# Reshaping a minibinder for a universal stress protein

An arginine near the end of the target's last strand offers a binder two kinds of partner: a charged side chain and a backbone available for hydrogen bonds. It belongs to a nucleotide-binding universal stress protein of the UspA family, from Propionibacteriales.

Target sequence: MTIVVGFSATPPGRAALLAAADEARLRGTDVLVVNSSRGDAYADPGYAQPADLAWARATLDDAGVTFDVRQEVRGREASEEIVDVLEEVGASLCVIGLRRRSAVGKMLMGSNAHRILMESPCPVLTVRPEEH

Starting 66-residue minibinder: SPYNMIFVKVWVNGEPVIFEVDFDEQDDEELEELMEEARELAENSENPEEAALAMRILRRYYELYQ

Every structure here is predicted, and every statement about binding is computed from those models rather than measured.

That arginine is target R128. At the start, the binder's first strand pairs with the backbone of target V124, T126 and R128, while its second helix lies against target E23, L93 and P123. Each variant is compared with the parent sequence, meaning the best design so far.

## 1. P2G

P2G, in the binder's opening loop, ranks higher. Glycine gives up proline's contact with target L18, but keeps the backbone pairing with target E130 and adds hydrogen bonding there. A more flexible backbone may settle more easily against this end of the target. The change is carried forward.

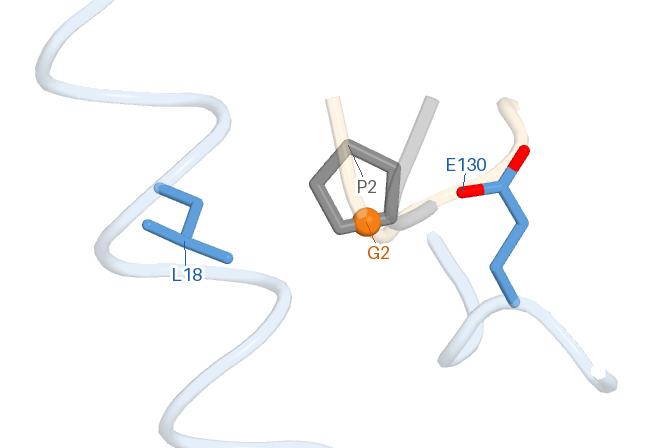
P2G, with the old side chain in gray, the new residue in orange, and target L18 and E130 in blue. These views use one predicted model apiece and draw its polar contacts as dashes; the text counts only contacts that most of the models share.

## 2. M5K

With M5K, predicted binding is much weaker. This first-strand methionine rests against target L125, whereas the lysine variant cannot be placed reliably. A charge is probably costly beside that nonpolar side chain.

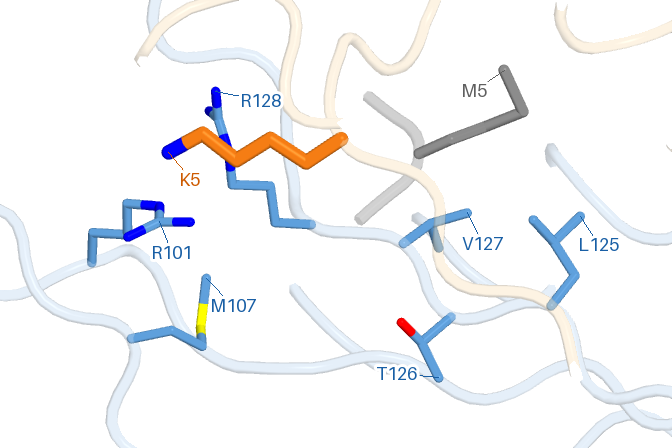
M5K laid onto the parent's pose, near target L125, T126, V127 and R128.

## 3. F7I

F7I ranks far lower. From the first strand, phenylalanine reaches target L98, M107, M109 and T126, while its backbone pairs with T126. The variant has no dependable pose, suggesting that in this parent the smaller, branched isoleucine cannot replace the ring's packing.

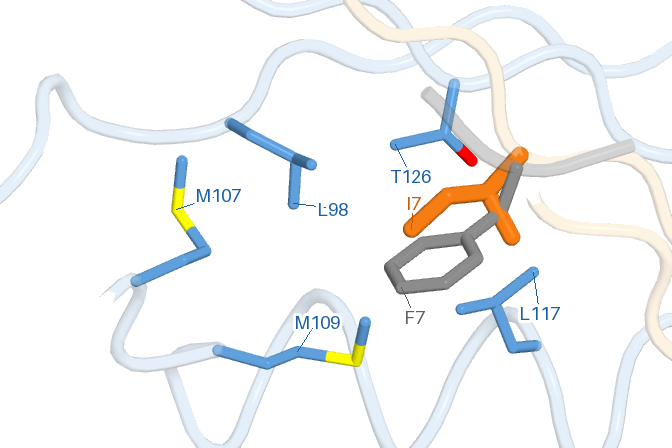
F7I among target L98, M107, M109, L117 and T126.

## 4. L53V

The L53V variant is expected to be a much weaker binder. Leucine extends from the second helix to target L93 and P123, and with valine the binder's placement becomes uncertain. Valine is also nonpolar, but it may be too short, and it is less suited to a helix.

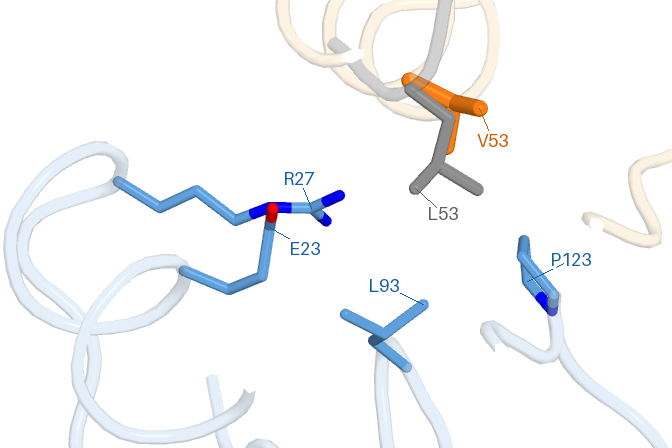
L53V near target E23, R27, L93 and P123.

## 5. L53T

L53T is expected to hurt considerably. Replacing the leucine that meets target L93 and P123 again leaves no trustworthy pose. Threonine has valine's short, branched shape plus a hydroxyl, probably a poor match for this greasy patch.

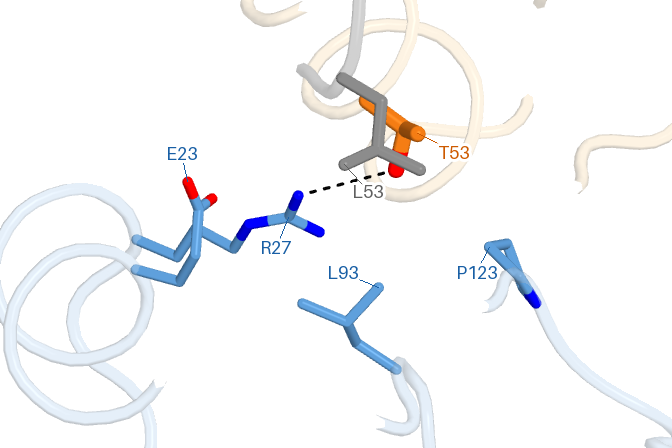
L53T beside target E23, R27, L93 and P123.

## 6. D22F

Predicted binding is far weaker with binder D22F. In the parent sequence, this second-strand aspartate forms salt bridges with target R101 and R128. Phenylalanine cannot pair with their charges, which may be why no convincing complex emerges.

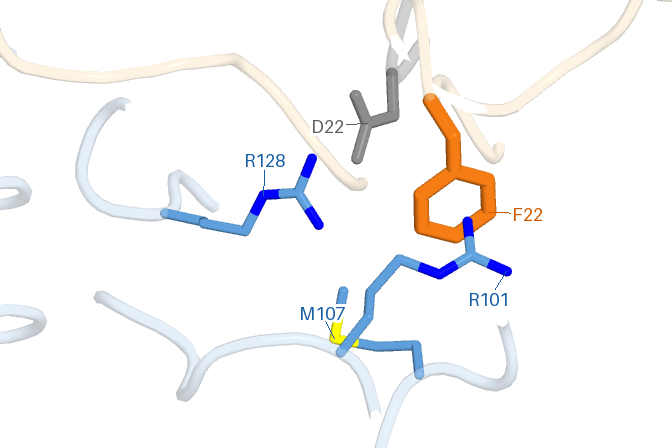
Binder D22F with target R101, M107 and R128.

## 7. F7I, V8I and D24E

Together, F7I, V8I and D24E rank higher. Binder I7 keeps the backbone pairing with target T126 and trades the ring's contacts for target L117. Binder I8, like the valine before it, only grazes target V124 and L125. In the loop after the binder's second strand, the longer E24 retains the salt bridge to target R128 and also reaches R100.

Since F7I alone ranks far lower, one or both companions evidently alter its context, though their contributions cannot be separated. All three changes enter the parent sequence.

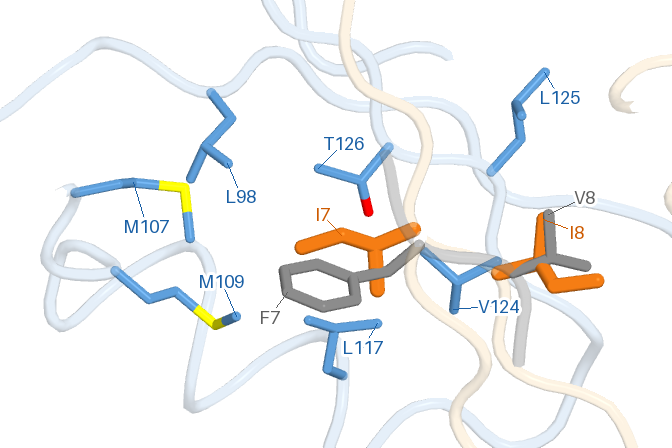
F7I and V8I with target L98, M107, M109, L117 and V124 to T126.

## 8. R56I

R56I ranks far below the parent sequence. This second-helix arginine forms salt bridges with target D22 and E23 and also leans on target L125. The isoleucine variant finds no reliable position, plausibly because it lacks the length and positive charge to engage the acidic pair.

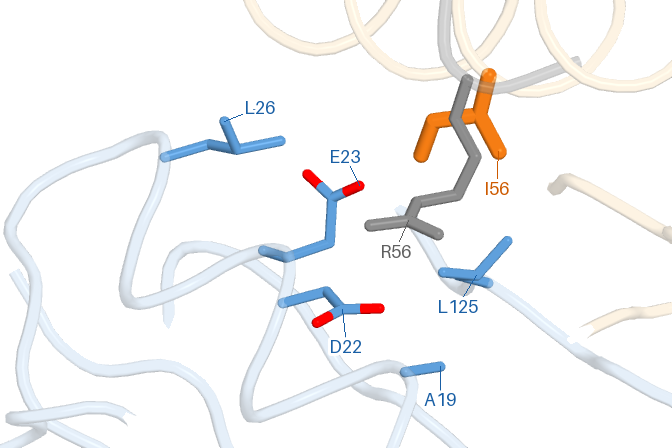
R56I near target A19, D22, E23, L26 and L125.

## 9. I7Q

I7Q makes predicted binding much weaker. Isoleucine touches target L117 and pairs with the backbone of target T126, while the glutamine variant's pose is uncertain. Glutamine could offer the same backbone bonds, so its polar side chain in nonpolar surroundings is the likelier problem.

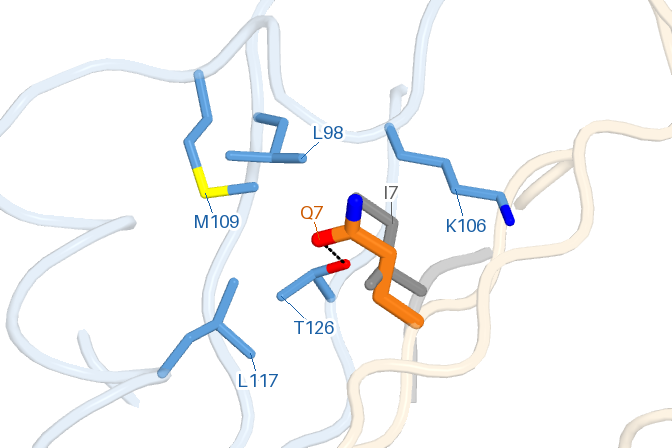
I7Q among target L98, K106, M109, L117 and T126.

## 10. W11I

W11I is expected to give a far weaker binder. The first-strand tryptophan covers target P121, C122 and P123, and without it the complex is not modelled with confidence. Prolines often stack well against aromatic rings, and isoleucine probably cannot stand in for that broad, flat face.

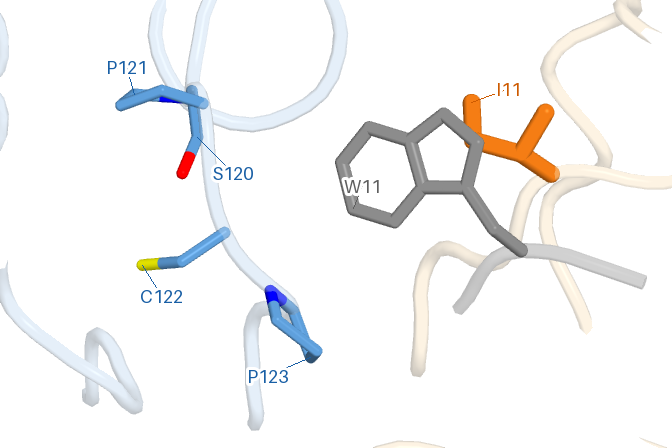
W11I beside target S120, P121, C122 and P123.

## 11. N4S

N4S ranks far higher. At the start of the first strand, asparagine already hydrogen-bonds with target R128 and touches E130. Serine keeps these interactions and adds hydrogen bonds to target R100 and the backbone of R128 and P129. Its compact side chain seems to fit closer into this polar corner. The change is kept.

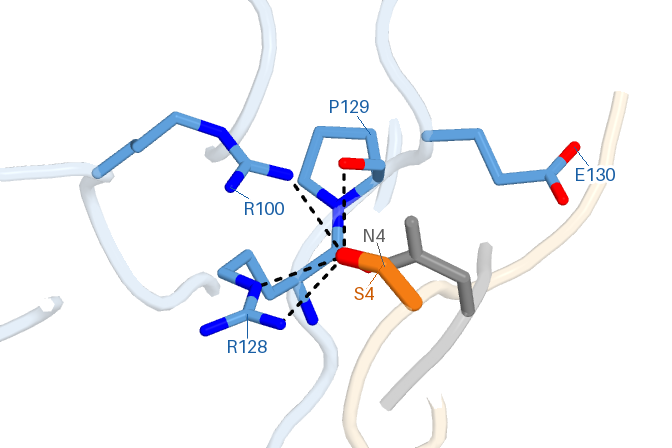
N4S with target R100, R128, P129 and E130.

## 12. K9F

K9F is expected to hurt greatly. The first-strand lysine pairs with the backbone of target V124 and hydrogen-bonds to that of target L117, M118 and S120, where a helix ends. Such helix ends expose carbonyl oxygens that welcome a positive charge. Phenylalanine cannot cap them, which may explain why the variant lacks a credible pose.

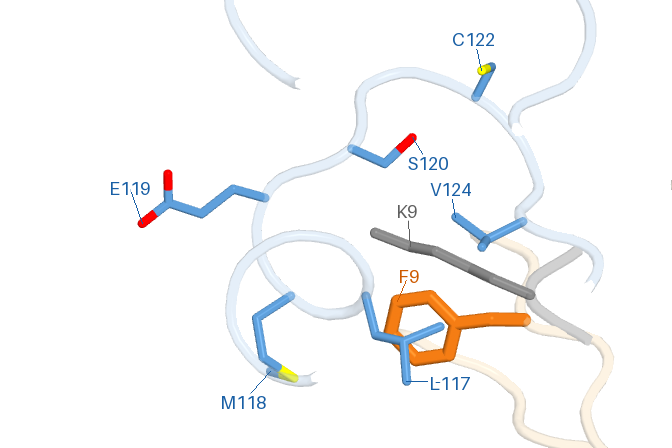
K9F near target L117 to S120, C122 and V124.

## 13. S45A

Predicted binding is stronger with S45A. Neither residue at this binder loop position contacts the target consistently, and binder S4 even loses a backbone hydrogen bond to target R128. The contacts do not explain the gain. Alanine joins the parent sequence.

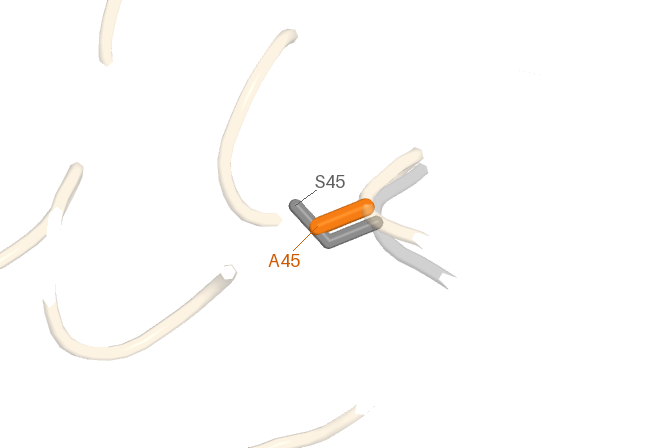
S45A, with no target residue close enough to draw.

## 14. S4N, I7F and E24D

Combining S4N, I7F and E24D restores three starting residues and ranks far lower. Binder N4 keeps only its backbone pairing with target R128, F7 touches target M109 in place of L117, and D24 reaches target R128 but no longer R100. Given variant 11, losing serine probably accounts for part of the drop, but no change is isolated here.

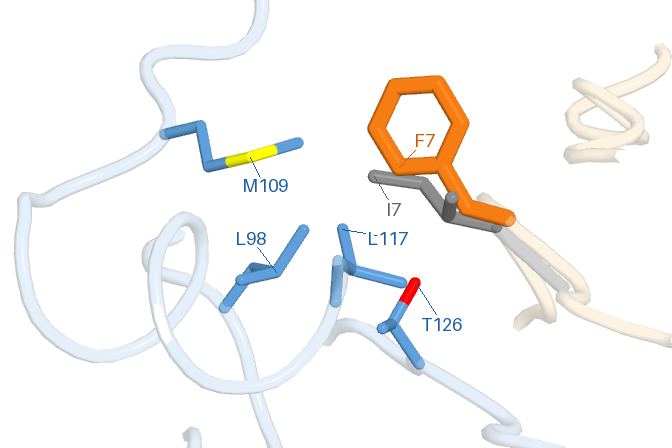
I7F among target L98, M109, L117 and T126.

## 15. L53E

The L53E variant is expected to bind much more weakly. Leucine now contacts target L93 and L125, whereas glutamate puts a negative charge near target E23. Binder W11 also loses its hold on target P121 to P123. Repulsion probably compounds the loss of nonpolar packing.

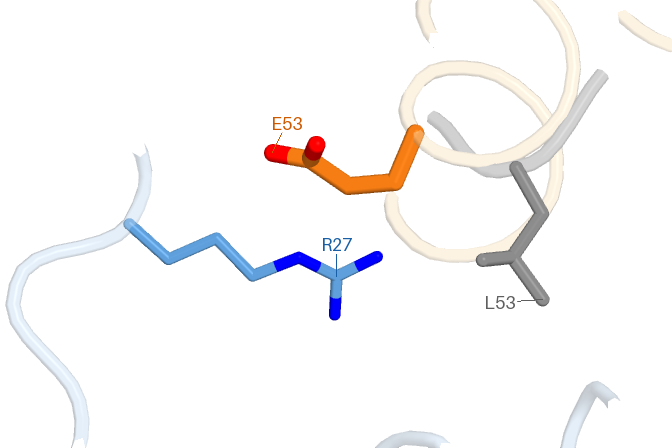
L53E near target R27, with the parent binder laid onto the new pose.

## 16. M5F, I7T and E25D

With M5F, I7T and E25D, the design ranks far lower. Binder F5 meets target L125, giving up methionine's contacts with target L98 and R128. Binder T7 hydrogen-bonds with target T126 but loses the packing against L98 and L117. In the binder's loop, D25 gains a salt bridge to target R101.

The binder also shifts, and its S4 loses hydrogen bonds to target R100 and R128. The new contacts apparently fail to repay these losses, though no single change can be blamed.

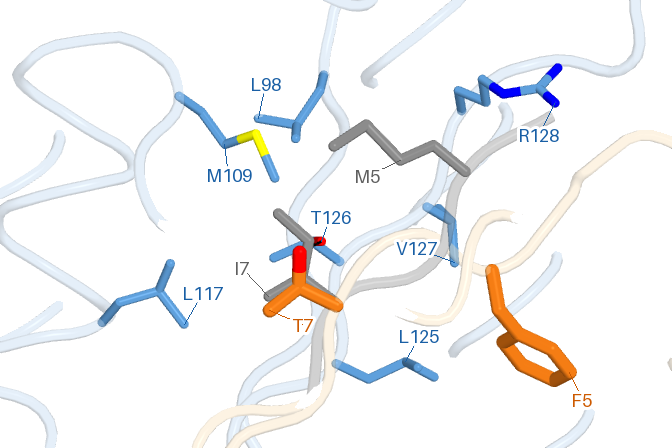
I7T and M5F with target L98, M109, L117 and L125 to R128.

## 17. R56E

R56E leaves predicted binding far weaker. Arginine's salt bridges to target D22 and E23 give way to a glutamate close to the like-charged E23. Together with R56I, this suggests that the patch calls for a positive partner.

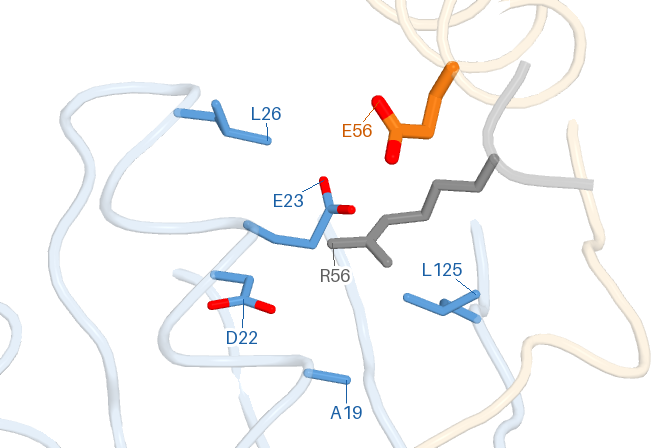
R56E beside target A19, D22, E23, L26 and L125.

## 18. E49F

E49F, in the second helix, ranks much lower. Glutamate touches only target R27, while phenylalanine also reaches target M1, I3, T29, S92 and L93. However, the binder moves, and its S4 loses hydrogen bonds to target R100 and R128. Extra local packing may come at the price of a better fit elsewhere.

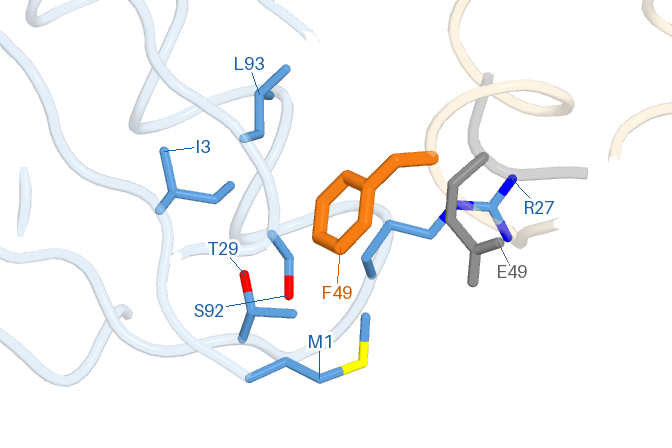
E49F among target M1, I3, R27, T29, S92 and L93.

## 19. I8A

I8A is expected to hurt substantially. Isoleucine only brushes target V124 and L125, and alanine just V124, so direct contact explains little. Elsewhere, binder I18 loses target L117 and binder E50 loses target P123. The larger side chain may support the binder's own fold and so position other interface residues.

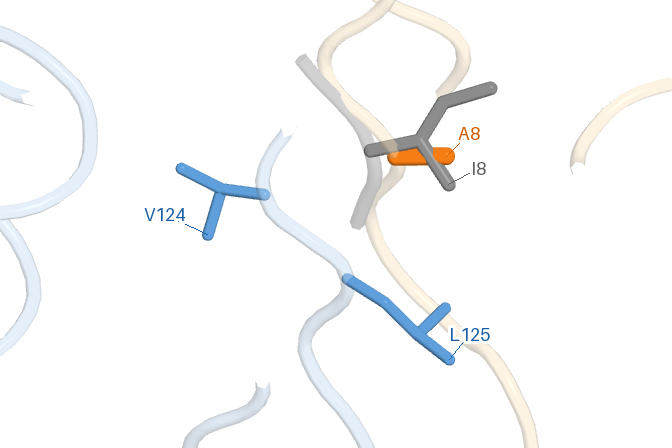
I8A next to target V124 and L125.

## What the target asks of a binder

The best design is variant 13, which carries P2G, N4S, F7I, V8I, D24E and S45A. It ranks far higher than the start, and its interface is predicted with confidence.

Final sequence: SGYSMIIIKVWVNGEPVIFEVDFEEQDDEELEELMEEARELAENAENPEEAALAMRILRRYYELYQ

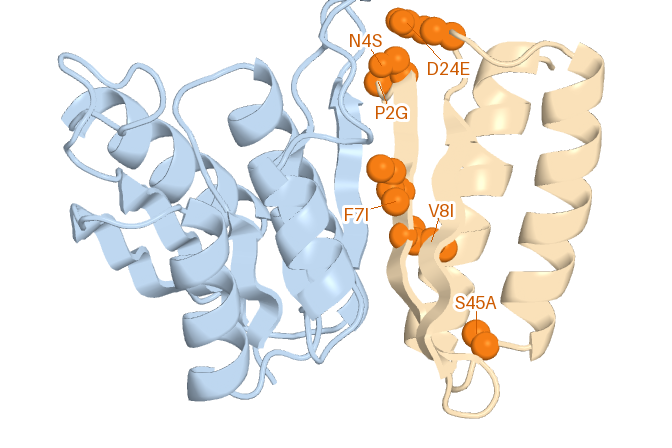
The whole final complex, with the target in pale blue, the binder in pale orange, and side chains that differ from the start as orange spheres.

The predictions favor a binder strand that pairs with the backbone of target V124, T126 and R128. Along it, they favor a small hydrogen-bonding serine at binder position 4, methionine at 5, a nonpolar side chain at 7, lysine at 9 to cap the target helix, and tryptophan at 11 over the target's prolines. Isoleucine at 7 is favored when it arrives with I8 and E24, and position 8 appears to need bulk despite its slight contact.

Around that strand, the models prefer glycine at binder position 2 and acids at 22 and 24 facing the target's arginines. Alanine at 45 is also preferred, for no evident reason. On the second helix, they favor leucine at 53 against target L93 and L125, and arginine at 56 opposite target D22 and E23.

The predictions argue against lysine at binder position 5, polar side chains at 7 or 53, smaller ones at 8, 11 or 53, and removing the charges at 9, 22 or 56. They also disfavor acids near target E23, and added bulk, as at binder position 49, that shifts the pose and loosens the hydrogen bonds around target R128.